Side-Chain Changes in a Minibinder for an RNA Polymerase Sigma Factor

The target was a sigma factor from Sphingomonadaceae, or possibly one domain of it. Sigma factors direct bacterial RNA polymerase to promoters.

Target sequence: MTRFPDNQVTEHVPALLRYARSLLRDDSAAEDLVHDALVLAYTHADQYRPERSLRTWLFSILHNRFVSDVRQRGVRDRHLAAMAALPAETPPSEQETRLRLSEVERSLLELSDDQRAALHLVVCEGLSYQEAASALSIPIGTLISRISRARTRLRELDEREIGAPATPQLRIVKD

Starting binder, 79 residues: SDDDDDEEREDRRDYFRQFIALLKRFAGLLSDEQREEMERELARVERGRGDPDTDEAVLEVARRIIRTIIKEFDDVDDR

Here is the predicted structure of the unmutated complex.
């Protein structure tokens, strides 16, 4: 007799997949990550503690699996990730709009994978700060700091680089 | 010359492709409905002709993604 809520696990699969996709660019890898996390959850079902929400526990399993995969892949994928993650060419910007695009890109690249993971769990999946810290296996102060820095960076982007809506006006370019 | 303009358009297209891929990663932070809407807009912009109007269109999509994420932050805090 299992106390594990089998039928409730499948209800969380869409959320797990959304999170995996935010961590990984490859949809197949995201599906594999979710599959691996579900296998771990069922294999270790007796370790589920009812005072912890099932959703939060499943996110923690998935995140821990992701971290483990990244560490094992880090050496093999570092050459490929470095080439793909580098902005291979930052064109020199001589126009205001191109300068703004470059600053937006730089600011988004400065958000770390850790900050994006924290953002996703709190903003997209609606976890409380305590729940997200538990899922990420970090102190709540670290989570609050990641959220605060990410929030500040996005607001700076909004206020300085993309500003009030630049209602596009058709411009007649004359020589 | 015309050759200089063609090279600049090719460089802008390569830059935009990489920037659009980055924006798609941040669109992944949105709800499924909003993400699909933003990805449709990004596909439209990616088909752009490489003229200056494309730069403004990319900025507008980036603005919408960032502001939607910030609004979701505010909604969580107001809860």
């Amino acid at each position: 007799m299992t106390r594990f809520p089998d039928n409730q696990v499948t209800e969380h699969v869409p959320a797990l997949l959304r999170y995996a996709r935010s961590l990984l660019r490859d949809d197949s890898a995201a599906e594999d990550l979710v599959h691996d996390a579900l296998v771990l959850a069922y294999t270790h079902a007796d370790q589920y503690r009812p005072e912890r929400s099932l959703r939060t526990w499943l996110f923690s399993i998935l995140h821990n699996r992701f971290v483990s995969d990244v560490r094992q892949r880090g050496v093999r994928d570092r050459h490929l990730a470095a080439m793909a993650a580098l902005p291979a060419e930052t064109p020199p910007s001589e126009q205001e709009t191109r300068l703004r695009l470059s600053e937006v890109e730089r600011s988004l690249l400065e958000l770390s994978d850790d900050q994006r993971a924290a953002l996703h769990l709190v903003v997209c999946e609606g976890l409380s700060y305590q729940e997200a810290a538990s899922a990420l296996s970090i102190p709540i102060g670290t989570l609050i700091s990641r959220i605060s820095r990410a929030r500040t960076r996005l607001r700076e982007l909004d206020e300085r680089e993309i500003g009030a809506p630049a209602t596009p006006q058709l411009r007649i370019v004359k020589d | 010359s015309d050759d200089d303009d063609d090279e600049e358009r090719e460089d802008r297209r390569d830059y935009f492709r990489q920037f659009i891929a980055l924006l798609k990663r941040f669109a992944g932070l949105l709800s499924d409905e909003q993400r699909e809407e933003m990805e449709r807009e990004l596909a439209r912009v990616e088909r752009g002709r490489g003229d200056p109007d494309t730069d403004e269109a990319v900025l507008e999509v980036a603005r919408r993604i960032i502001r939607t994420i910030i609004k979701e932050f505010d909604d969580v805090d107001d809860r």

The site was largely helical, with nonpolar target residues such as L101, L108, L119 and V123 lying among charged ones such as R116, R151, R155 and D158. The binder met it mainly through helices 1 and 3. All structures and binding changes described here were predicted by computation, not observed in experiments.

Each trial mutated the reference, meaning the best design up to that point. Mutations always refer to the binder.

Trial 1. L22E+F26L+R67K was evaluated for its effect on binding, and the prediction was roughly neutral. In helix 1, binder L22 and F26 had shared contact with target L108, while R67 in helix 3 had formed a salt bridge with target D158. The variant could not be placed reliably, so the tie was weak evidence that these changes were tolerated. The starting design remained the reference.

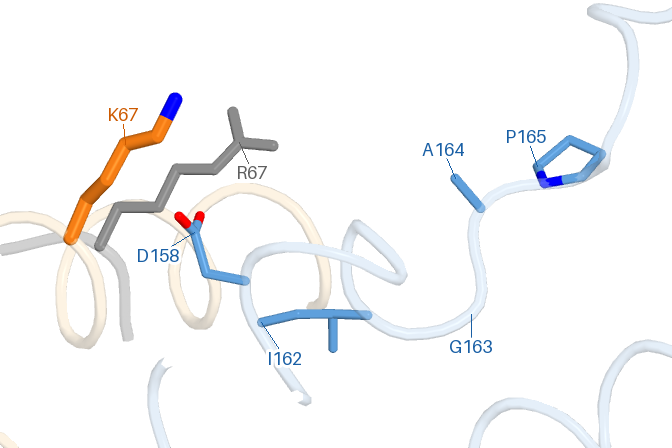
R67K near target D158 and I162, with the old side chain in gray, the new one in orange and target residues in blue. Only one of the repeated predictions is pictured each time, with dashes for its possible hydrogen bonds; the text follows the consensus of the predictions, so the two can differ.

Trial 2. According to the structural model, D11A+R63M+I70D increased binding. Binder D11 had lain near target E89, and binder R63 near target R100, both like-charge pairings. The new A11 made no lasting contact, while M63 settled against target L157, D158 and E161. D70 exchanged isoleucine's packing against target L154 for salt bridges with target R151 and R155, although binder D74 lost its bridge to the latter. Better charge matching plausibly helped, but the binder also shifted, and no one mutation could be credited. The variant became the reference.

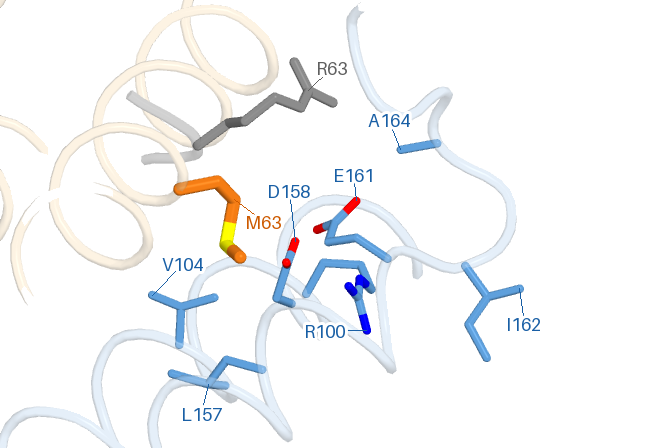
R63M among target R100, L157, D158 and E161.

Trial 3. R25F rendered the binder more potent in the model. The arginine in helix 1 had sat close to two positive residues, target R25 and R116. Phenylalanine instead lay against target S22, L23 and R116, probably replacing repulsion with useful packing. The mutation was kept.

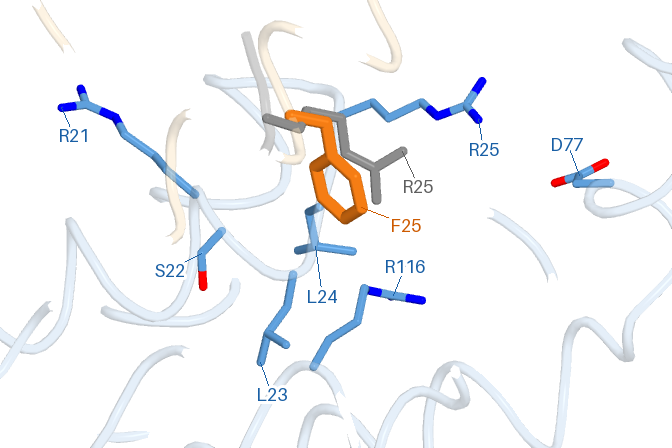
R25F beside target S22, L23, R25 and R116.

Trial 4. In the computational screen, L22I+F73E+V76A was predicted to weaken binding greatly. Binder F73 in helix 3 had occupied a largely nonpolar patch including target L119, V122, V123 and I147, with binder V76 alongside and L22 against target E105 and L109. No dependable complex emerged. Placing a charge in that patch was a plausible cause, though the other mutations could have contributed. The reference stood.

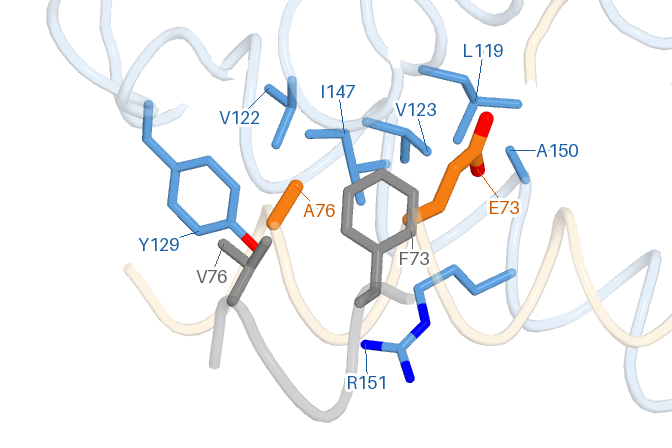
F73E+V76A overlaid on the reference pose, near target L119, V122, V123 and Y129.

Trial 5. For L30V+V58I+L59Y, the predicted effect on binding was unfavorable. Shortening binder loop residue L30 removed a marginal contact with target V123 and C124. In helix 3, I58 retained valine's contact with target L101, and Y59 added target V104 and E161 to leucine's partners, R100 and L101. The wider contact did not explain the decline, and the set was discarded.

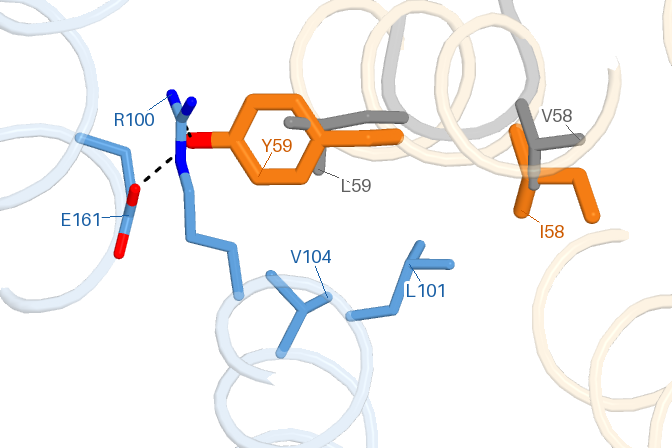
L59Y+V58I beside target R100, L101, V104 and E161.

Trial 6. According to the model, F19Y+D55F+F73D sharply decreased binding. Binder F19 had rested on target L101, V104 and E105, and binder D55 on target L101. The variant had no credible placement. As in trial 4, a carboxylate at binder position 73 may have been costly to bury, but its effect was not isolated. The reference was unchanged.

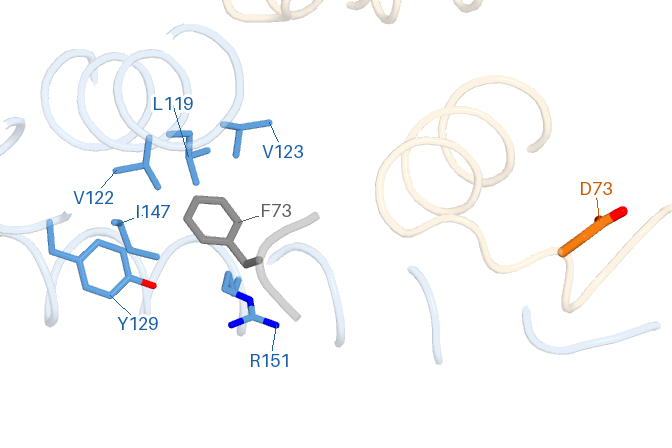
F73D overlaid on the reference pose, among target L119, V123, I147 and R151.

Trial 7. Y15F+S31P+D55Y made the binder more potent by prediction. Binder residue 15 gave up a hydrogen bond to target E105 and packed against target A81, M83, L101 and S102. In the loop, P31 reached target V123, where serine had made no stable contact. Y55 kept contact with target L101 and added R98, while binder D32 gained a salt bridge to target R18. Broader nonpolar packing may have accounted for the joint gain, and all three were carried forward.

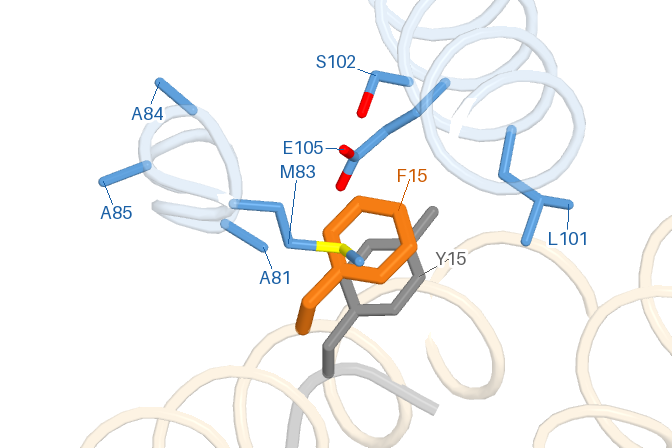
Y15F near target A81, M83, L101 and E105.

Trial 8. E56D+E72Y+F73M, all in helix 3, was predicted to weaken binding. Binder D56 formed a hydrogen bond to target T97, which glutamate had only grazed, and Y72 stayed against target V123. M73 remained in the nonpolar patch but lost target V122 and Y129, and binder G28 lost a backbone hydrogen bond to target H120. These losses may have mattered, although the cause remained uncertain. The variant was set aside.

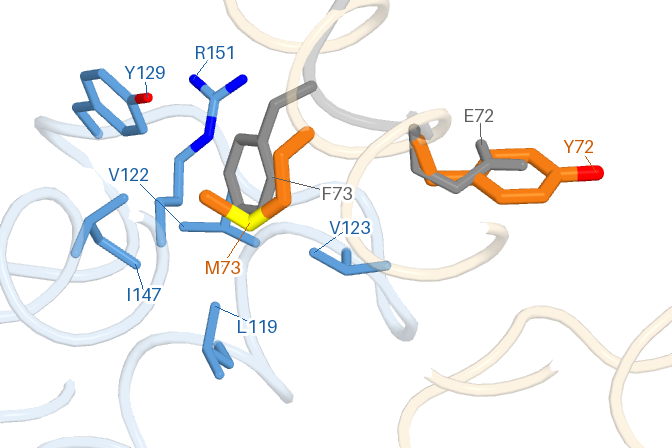
F73M+E72Y near target L119, V122, V123 and Y129.

Trial 9. For G28F, the computed effect on binding was favorable. Glycine in helix 1 had offered only its backbone hydrogen bond to target H120. Phenylalanine preserved that bond and laid a ring against target R21 and S22, while binder L29 gained contact with target R116. The ring apparently used surface that glycine had left uncovered. This design became the reference.

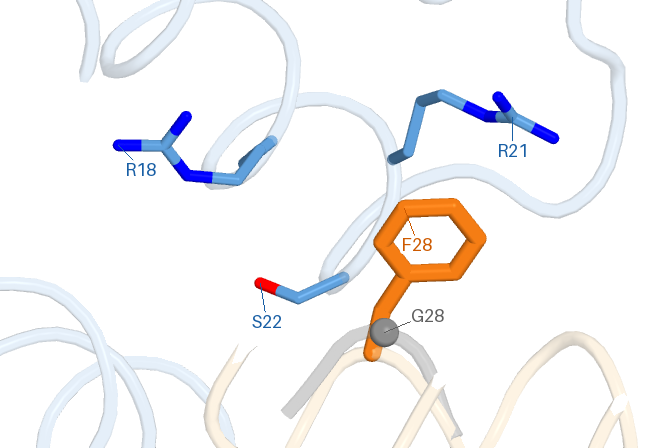
G28F beside target R18, R21 and S22.

Trial 10. According to the model, E8L left binding essentially unaffected. Early in helix 1, leucine replaced a like-charge approach to target E94 with packing against target T90. However, binder D4 now approached another acid, target E89, and binder L59 lost contact with target R100. The changes may have cancelled, and E8 was retained.

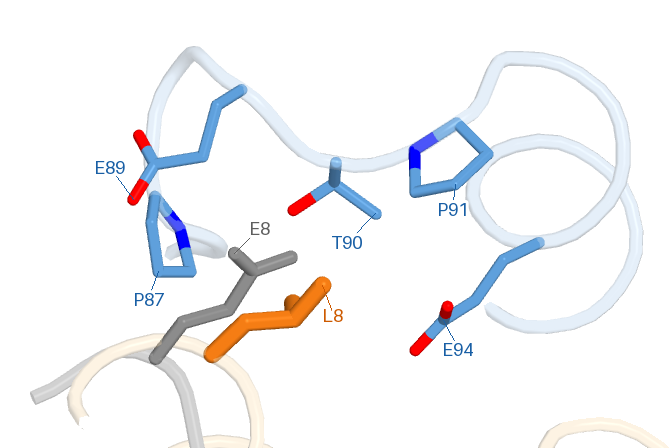
E8L near target E89, T90 and E94.

Trial 11. F26Y+P31L+R67Y rendered the binder far less potent in the prediction. Binder F26 had contacted target L108, L111 and R116, P31 had touched target V123, and R67 had paired with target D158. Tyrosine would bring a hydroxyl near the leucines at 26 and could not form the salt bridge at 67. With no trustworthy pose, these remained only possible explanations. None of the mutations was kept.

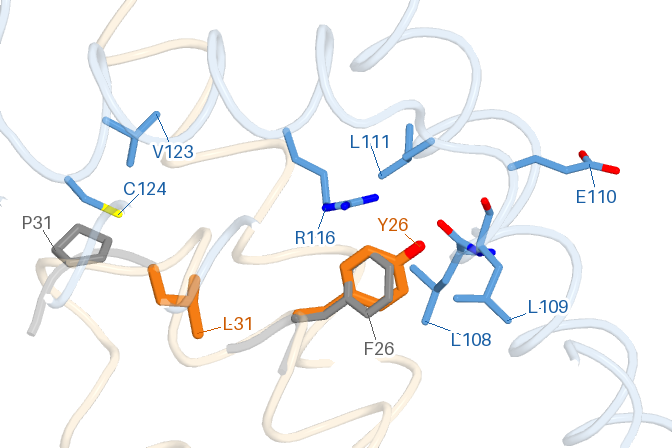
F26Y+P31L overlaid on the reference pose, near target L108, L111, R116 and V123.

Trial 12. F28Y was predicted to leave binding about the same. Tyrosine preserved the packing against target R21 and S22 and the backbone bond to target H120, and added a hydrogen bond to target R21. That bond may have done little more than replace bonds to water. The binder kept F28.

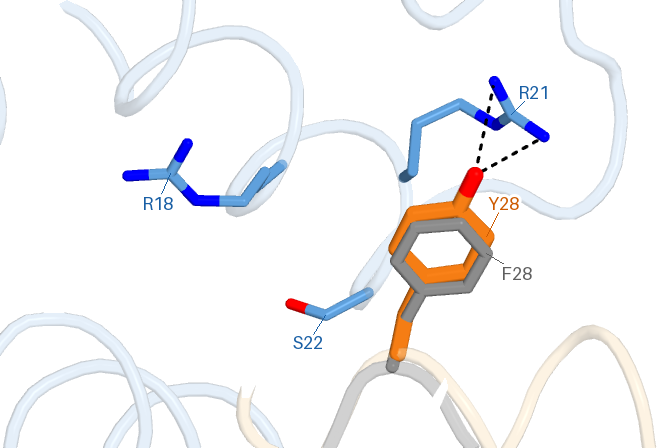
F28Y beside target R18, R21 and S22.

Trial 13. For F19W+F73Q, the computed call was strongly unfavorable, and the binder's placement was unresolved. Tryptophan added bulk where binder F19 had fitted against target M83, L101, V104 and E105. Glutamine put a polar group into the patch around target L119 and I147. Crowding, polarity or both could have been responsible. The reference stayed in place.

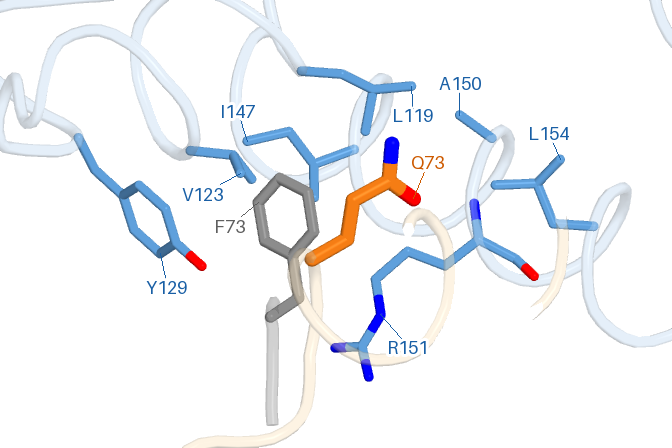
F73Q overlaid on the reference pose, among target L119, V123, I147 and R151.

Trial 14. According to the model, Y55I+L59K+M63I greatly decreased binding. Along helix 3, binder Y55 had hydrogen-bonded to target E94 and covered T97, R98 and L101. Binder L59 had contacted target R100 and L101, and binder M63 target D158 and E161. Losing the ring and placing lysine near target R100 were both possible liabilities, but no reliable structure distinguished them. The set was dropped.

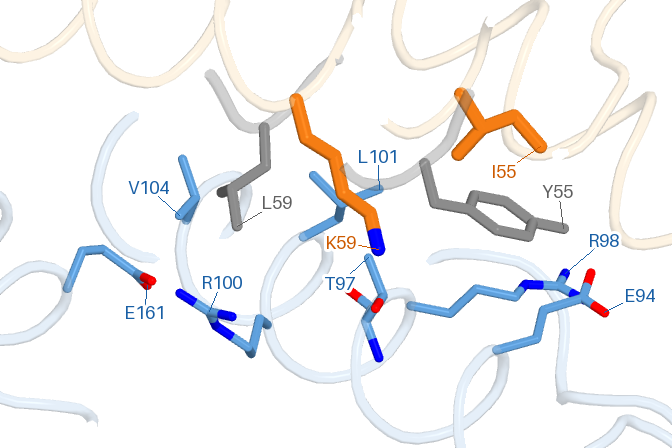
L59K+Y55I overlaid on the reference pose, near target E94, R100 and L101.

Trial 15. D70N made the binder less potent by prediction. Asparagine, similar in size but uncharged, lost the salt bridges to target R151 and R155. It gained hydrogen bonds to target D158 and the L154 backbone, and binder D74 recovered its bridge to target R155, but these evidently did not compensate. Although other contacts also shifted, this single mutation suggested that the negative charge mattered. D70 was retained.

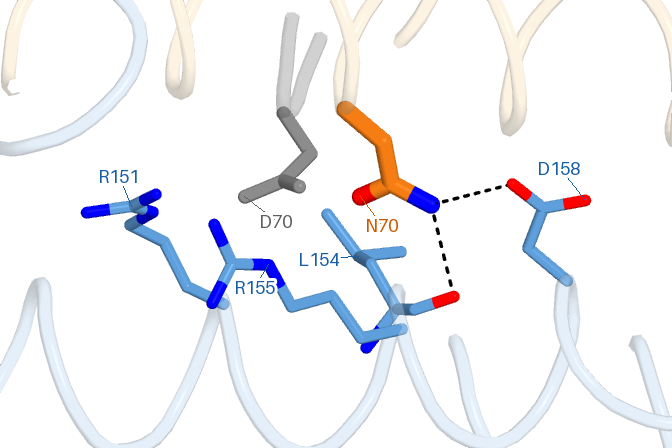
D70N among target R151, L154, R155 and D158.

Trial 16. In the computational screen, F26V+F73I was predicted to strengthen binding. Both aromatic rings became smaller, branched, nonpolar side chains. Binder V26 kept only target L108, and I73 kept only target L119 and R151, while binder V76 gained target V123. The helices may have seated more comfortably, but the reduced contacts did not themselves explain the gain. Both mutations were adopted.

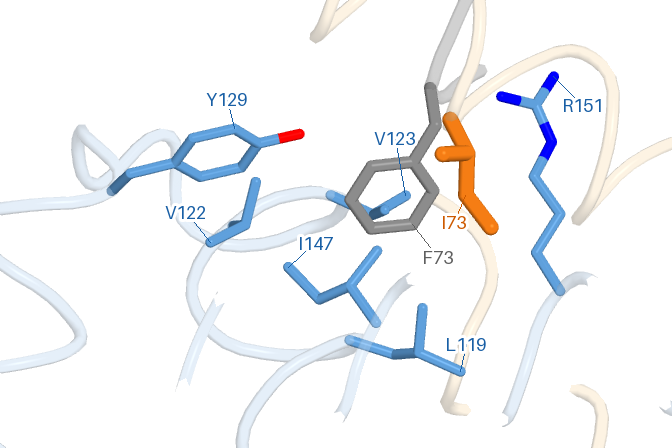
F73I near target L119, V123, I147 and R151.

The best design overall carried D11A+Y15F+R25F+F26V+G28F+S31P+D55Y+R63M+I70D+F73I. It was predicted to bind far better than the starting design, and its interface was modelled with confidence.

Final sequence: SDDDDDEEREARRDFFRQFIALLKFVAFLLPDEQREEMERELARVERGRGDPDTYEAVLEVAMRIIRTIDKEIDDVDDR

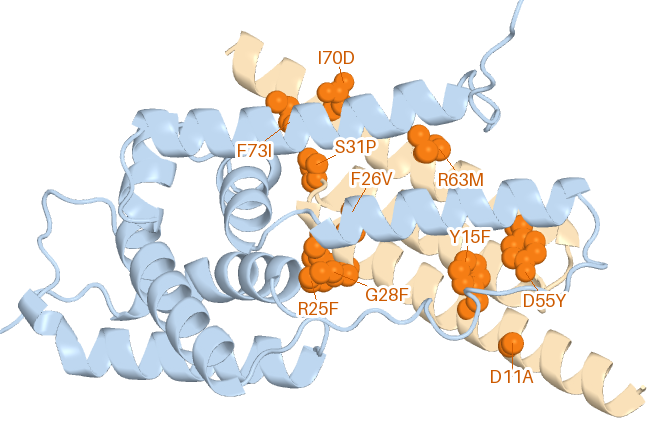
The final complex, with the target in pale blue, the binder in pale orange and side chains that differ from the start as orange spheres.

The predictions favored nonpolar packing bordered by matched charges. Single mutations gave the clearest support: phenylalanine at binder position 25 against target L23 and R116, phenylalanine or tyrosine at 28 against target R21 and S22, and aspartate at 70 between target R151 and R155.

The remaining preferences rested on grouped mutations or retained contacts. Binder F15, F19, Y55, V58 and L59 surrounded target L101, while binder L22, V26 and I66 covered target L108. Binder P31 and V76 met target V123, and binder M63 lay along target D158 and E161. Salt bridges joined binder R67 to target D158, and binder D74 and D77 to target R151. Position 73, against target L119, appeared to need a nonpolar side chain such as isoleucine or phenylalanine, since every variant with an acid or amide there fared much worse.

The predictions thus argued against polar groups at binder position 73, loss of the charge at 70, and arginine facing the target's own arginines. Extra bulk or an extra hydrogen bond did not by itself ensure better predicted binding.